# Reshaping a minibinder against an ArnR1-like winged helix domain

The target is an ArnR1-like winged helix-turn-helix domain-containing protein from a Deltaproteobacteria bacterium.

Target sequence: MGTDIHAARRGLLKFIAKQGGSIPMRELHTHSLVFYQAGHQAFSQIMEGLVADALVAFDEGVFLLTDKGRAALDREEGEER

Starting binder: DFDGELDDEFILNAVKAMRKEPGIKVSEVIDTFKKFLGDDPKRRKKFKKALKKAEKRAPKKDLKVLKKLIKAFQ

Here is the predicted structure of the unmutated complex.
């Protein structure tokens, strides 16, 4: 089974929030690889999508959870019950 | 249980991904696992058992990384 992009996307966004809303790219990439087997290509693709959707910002090697990203996570938690 | 995803099959897939990903440091992966497992002895024991199961199944090319993980969680 290859990488589940949808699960990885949700998991990475949640993990940024768990880290207080910011995480260095290298640390998030390692988390992505370990828990979602999402290597460089899949990780980049996922994070570019999150940035394009304005759920995450990228600044000098750090991913930052936006207000929109926090709101999206709050909504998802209500729906996943 | 949420950490049921850290079985031998999960570990084999993670180690394969690590071997294929240049620039990934095993020490950073070990840290990642330690943060996830926390101080829970049941989770650590279950993970240690899964590592040993994975070692029995792993192809030779994955054993270098896997043995480093096993040593770190002894």

Every structure and outcome here is a computer prediction, and none has been checked by experiment.

## Trial 1: E21->L

Binder loop residue E21 lies against the target's H29, L33, G39 and H40, hydrogen bonding to H29 and the backbone of H40. With E21->L, the modelled interface deteriorates sharply, and the starting binder remains the working design. No reliable binding arrangement emerges. Leucine's side chain cannot accept hydrogen bonds, so a polar anchor has probably been lost.

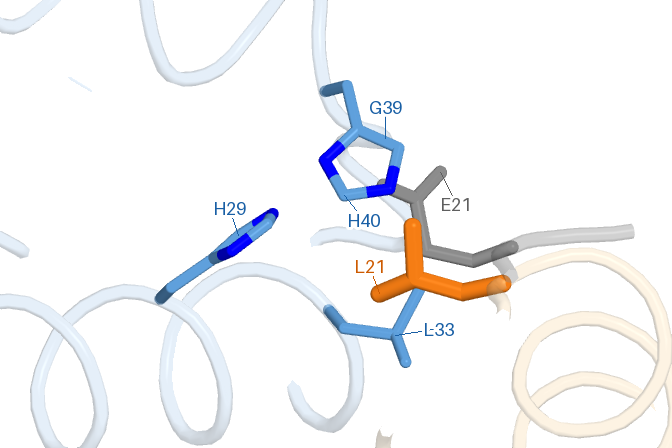
E21->L beside target H29, L33, G39 and H40, with the old side chain gray, the new one orange and target residues blue. The close-ups each come from a single predicted structure, whose polar contacts are dashed; the text counts only contacts that most of the models share.

## Trial 2: F36->P

In the binder's second helix, F36 rests against target F35. The replacement F36->P is predicted to destabilize the complex and is dropped. Proline still reaches F35, but it has a small surface and no backbone NH, so it may unsettle the helix.

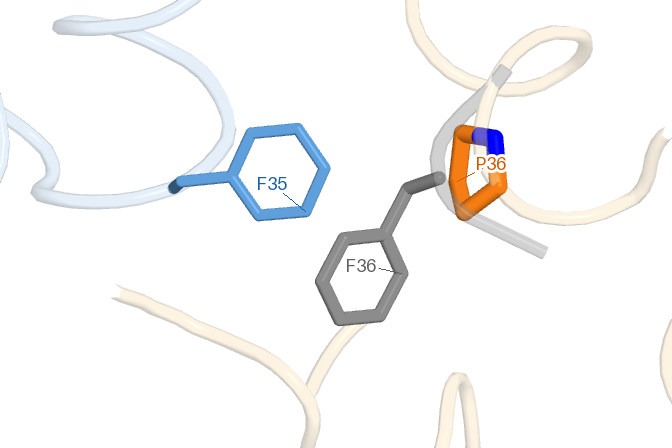
F36->P next to target F35.

## Trial 3: D7->T and F10->L

Binder D7 is a loop residue with no lasting target contact, while F10, in the first helix, presses against target V34 and F35. With D7->T and F10->L, the modelled interface improves, and this becomes the working design.

T7 stays clear of the target, and L10 only brushes V34, F35 and Q37. Elsewhere, binder A14 meets target V34, and the backbone of binder F2 hydrogen bonds to target Y36. The smaller leucine may let its neighbours settle closer, though neither replacement is tested alone.

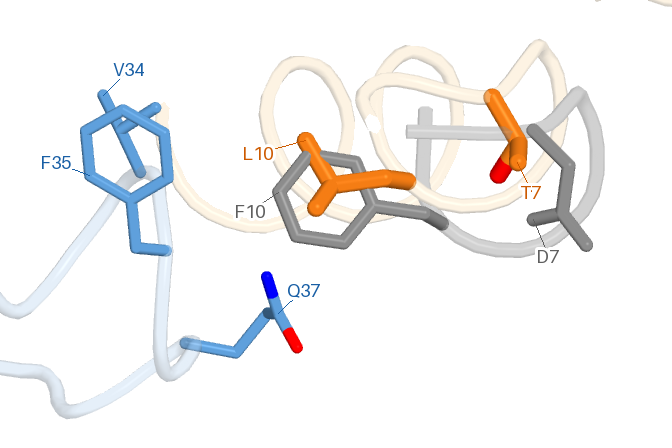
F10->L and D7->T, with target V34, F35 and Q37.

## Trial 4: F2->I, L6->F and F36->L

Binder F2 touches target F35 and Y36, and binder L6 and F36 also lean on F35. Together, F2->I, L6->F and F36->L are predicted to destabilize the complex severely, and are discarded. The binder has no dependable placement. All the new side chains are hydrophobic, which suggests that shape also matters around F35, but no single culprit can be named.

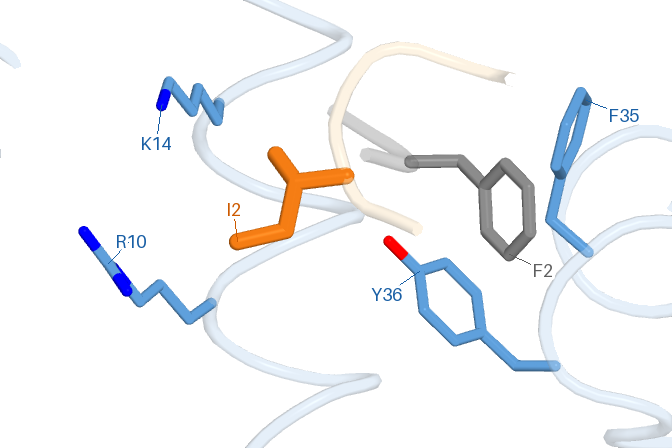
F2->I with target R10, K14, F35 and Y36.

## Trial 5: A14->V, E21->R and E28->D

Binder A14 sits against target V34, E21 against L33, G39 and H40, and E28 forms a salt bridge with target R26. The modelled interface deteriorates greatly under A14->V, E21->R and E28->D, so the working design stands.

V14 keeps its contact, and D28 keeps the salt bridge while its packing shifts from R26 to T30. R21 touches only H40 and loses the hydrogen bond to its backbone. Binder D1 gains contact with target K18, but the backbones of binder F2 and G23 lose their bonds to target Y36 and R26. The charge reversal at 21 is a plausible cause, though not isolated.

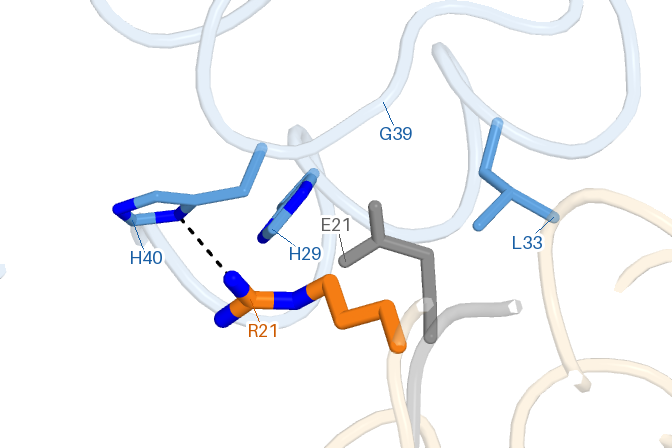
E21->R with target H29, L33, G39 and H40.

## Trial 6: D1->Q, A14->K and G23->W

Binder D1 forms a salt bridge with target K18, touches K14 and hydrogen bonds through its backbone to G11 and Y36. Binder A14 meets target V34, and the backbone of G23 bonds to target R26. Combining D1->Q, A14->K and G23->W is predicted to destabilize the complex heavily, and none is kept. The binder's position becomes uncertain. Losing the charge at 1, or forcing bulk into the small sites at 14 and 23, could be responsible.

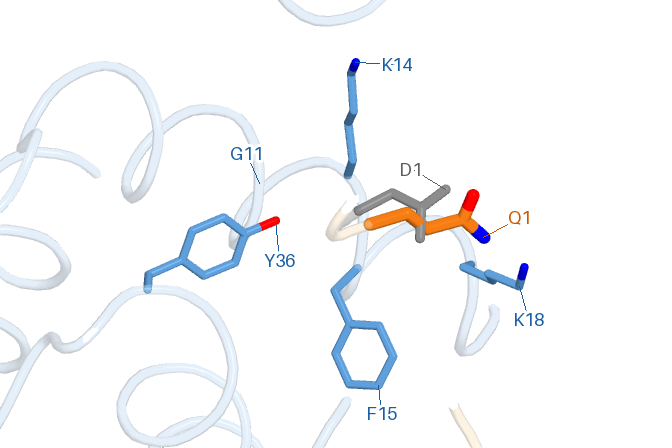
D1->Q with target G11, K14, F15, K18 and Y36.

## Trial 7: F36->H

Binder F36, which lies against target F35, undergoes F36->H. The modelled interface improves, and histidine joins the working design.

H36 keeps the F35 contact. Binder F33 now reaches F35 too, and D1 settles against target F15 and K18, although F2 loses its backbone bond to target Y36. Unlike proline, histidine keeps a flat ring and a normal backbone, and its smaller size may ease the fit around F35.

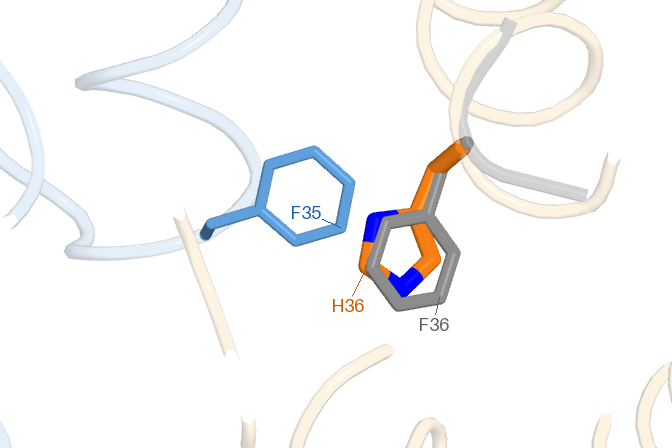
F36->H beside target F35.

## Trial 8: V15->I, M18->Y and I24->G

In the binder's first helix, V15 has no regular target contact and M18 grazes target L33, while loop residue I24 rests on L33. The set V15->I, M18->Y and I24->G is predicted to destabilize the complex and is left behind.

I15 and Y18 behave much like their predecessors, but G24 loses touch with the target. Removing that hydrophobic side chain, and perhaps loosening the loop, likely outweighs a regained hydrogen bond between binder E21 and target H29.

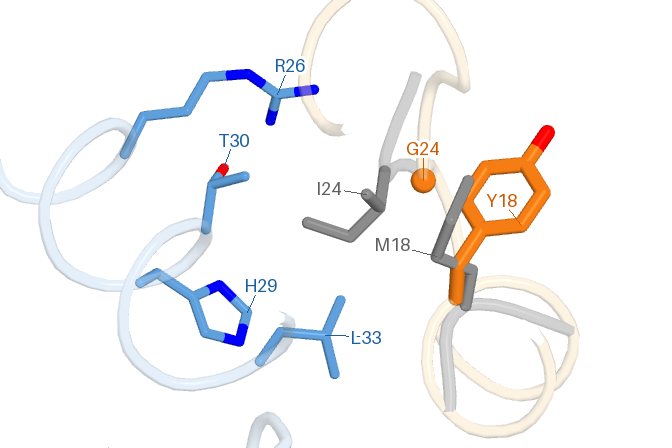
I24->G and M18->Y, with target R26, H29, T30 and L33.

## Trial 9: K25->L

Binder loop residue K25 only skims target R26. After K25->L the modelled interface is essentially unchanged, so lysine stays. Leucine is just as marginal, suggesting that the neighbouring positive charges cost little.

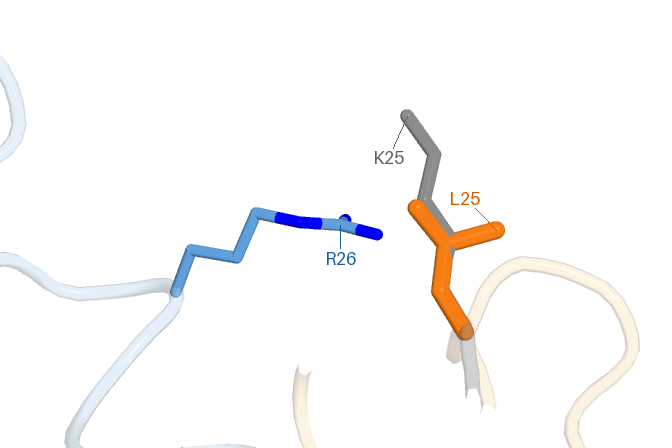
K25->L near target R26.

## Trial 10: N13->K, M18->F and K48->R

Binder N13 touches target Q37, M18 grazes target L33, and K48 in the third helix has no stable target contact. N13->K, M18->F and K48->R are together predicted to stabilize the complex, and all enter the working design.

The replaced positions keep the same contacts. The gains lie elsewhere: binder L10 closes on target F35, and I24 extends to target H29 and T30. The binder may be seated more snugly, but no one replacement can take the credit.

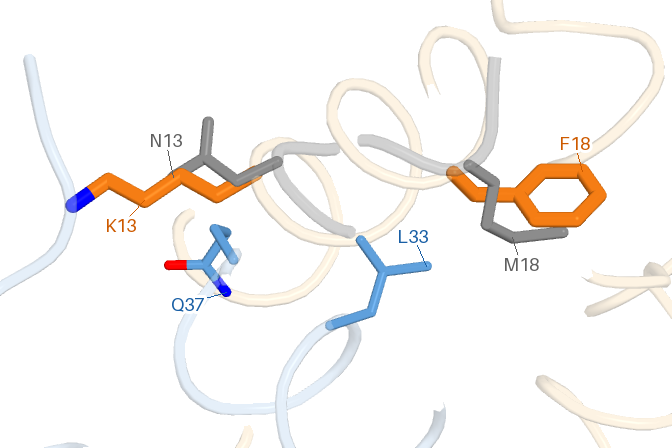
N13->K and M18->F, with target L33 and Q37.

## Trial 11: L66->V

L66, in the binder's fourth helix, does not engage the target. L66->V leaves the modelled interface about the same and is not adopted. Valine is also out of contact.

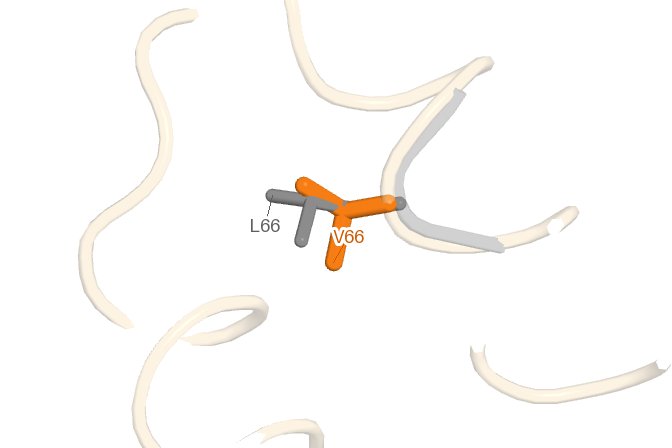
L66->V, with no target residue close enough to show.

## Trial 12: R43->K

Binder R43 sits in the third helix, off the interface. With R43->K the predicted stability of the complex hardly moves, and arginine remains. Lysine preserves the charge and adds no contact.

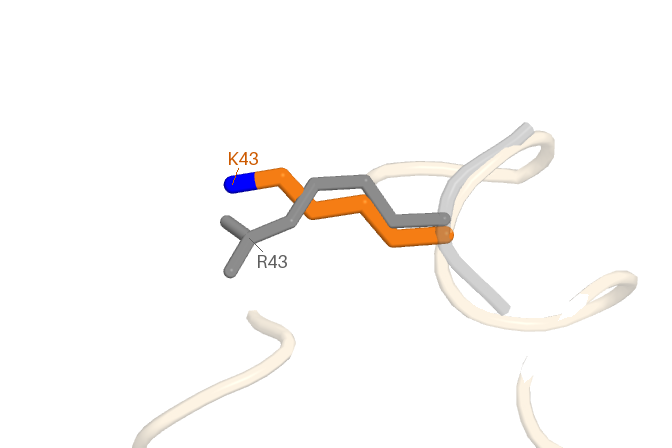
R43->K, with no target residue nearby.

## Trial 13: E5->D and V26->L

Neither binder E5, in a loop, nor V26, in the second helix, holds a target contact. The modelled interface stays level under E5->D and V26->L, and neither is retained. Both remain out of contact, and binder F33 slips off target F35 at no evident cost.

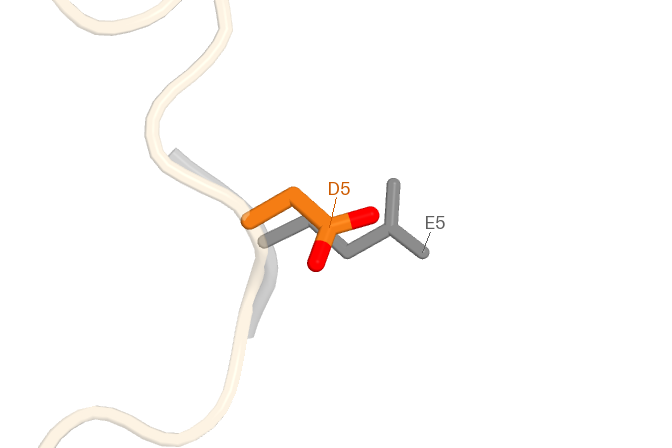
E5->D, with no target residue in range.

## Trial 14: R43->K and P59->S

Here R43->K is paired with P59->S in a binder loop, both at positions off the interface. No clear effect on the complex is predicted, so the working design holds. Neither new side chain engages the target.

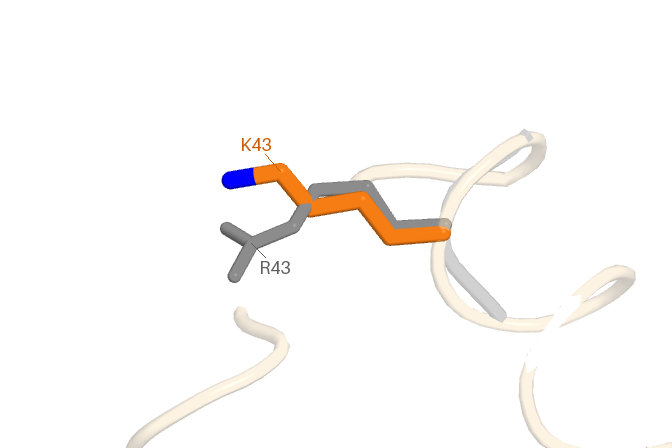
R43->K, with no target residue near enough to draw.

## Trial 15: K16->R, R43->K and P59->S

K16->R, at a first-helix binder position with no steady target contact, joins R43->K and P59->S. The modelled interface neither improves nor deteriorates, and the set is passed over. All three stay out of contact, which probably explains the indifference.

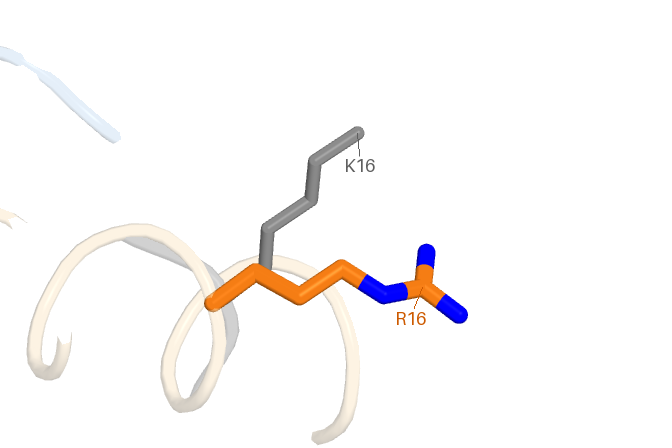
K16->R, with no target residue close by.

## Trial 16: V26->L

Binder V26, which lacks a target contact, receives V26->L alone. The modelled interface is much as before, and valine stays. The larger leucine finds no target partner either.

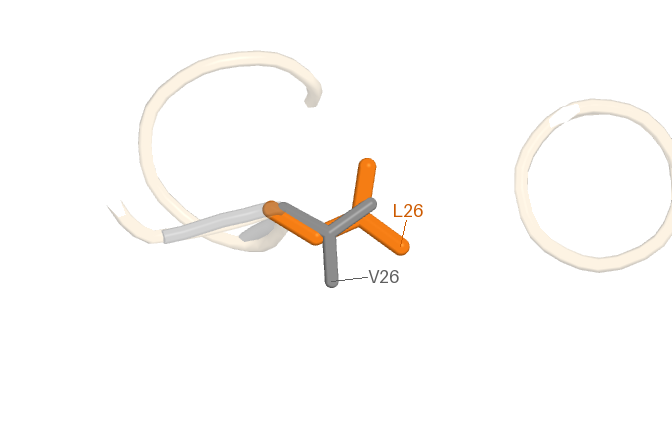
V26->L, with no target residue within reach.

## Trial 17: A17->R, K25->R and K35->Q

Binder A17 touches target L33 and Q37, K25 skims target R26, and binder K35 hydrogen bonds to target Q19 and forms a salt bridge with E27. With A17->R, K25->R and K35->Q, predicted stability is about even, and the working design is unchanged.

R17 retains alanine's contacts, and binder F18 moves onto L33. R25 brings its positive charge near R26, while Q35 keeps the hydrogen bond but loses the salt bridge. Gains and losses may cancel, or each may be small.

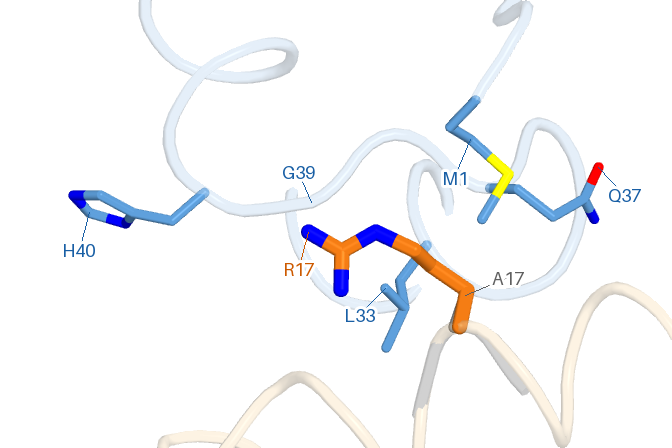
A17->R with target M1, L33, Q37, G39 and H40.

## Trial 18: F2->E, L10->V and E28->D

Binder F2 lies against target F35 and Y36, L10 against F35, and E28 pairs with target R26. Under F2->E, L10->V and E28->D the modelled interface deteriorates, and the replacements are rejected.

D28 keeps its salt bridge and touches T30, but E2 and V10 both lose contact. Binder D1 also pulls away from target G11, K14 and F15. Stripping hydrophobic cover from F35 and Y36 probably loosens the binder's N-terminal end.

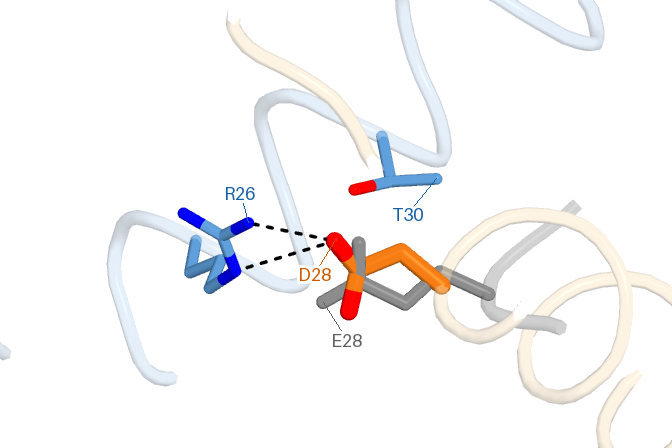
E28->D with target R26 and T30.

## What this target wants

The best design comes from trial 10 and carries D7->T, F10->L, N13->K, M18->F, F36->H and K48->R. Its modelled interface is confidently predicted and much improved over the start.

Final binder: DFDGELTDELILKAVKAFRKEPGIKVSEVIDTFKKHLGDDPKRRKKFRKALKKAEKRAPKKDLKVLKKLIKAFQ

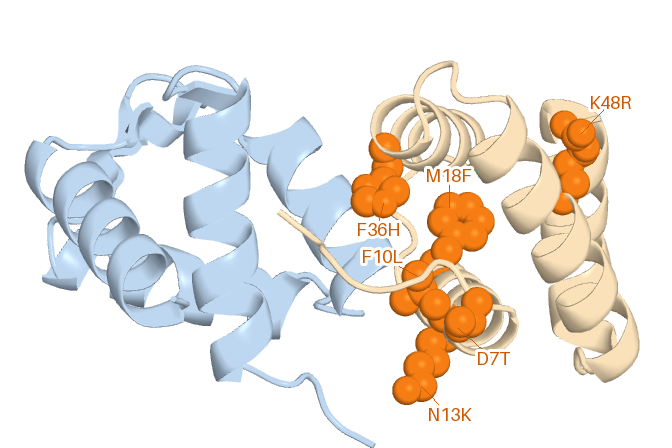
The final complex, with the target pale blue, the binder pale orange and side chains that differ from the start as orange spheres.

The predictions favor a well-fitted, mostly hydrophobic cover for target L33, V34, F35 and Y36. Binder F2, L6, L10, T32, F33 and H36 surround F35, while A14 and V29 meet V34, and A17 and I24 meet L33. At position 36, histidine is preferred to phenylalanine, and proline is disfavored.

Around that patch, the models favor keeping acidic side chains: binder E21 by target H29 and H40, D1 by K18, and E28 by R26. The case is strongest for E21, the only one replaced alone.

Evidence from combined replacements cautions against a charge at binder position 2, valine at 10, glycine at 24, and extra bulk at 14 and 23. The replacements tried alone at 25, 26, 43 and 66 make little predicted difference, so attention is better spent on the fit around target F35 and on the polar anchors.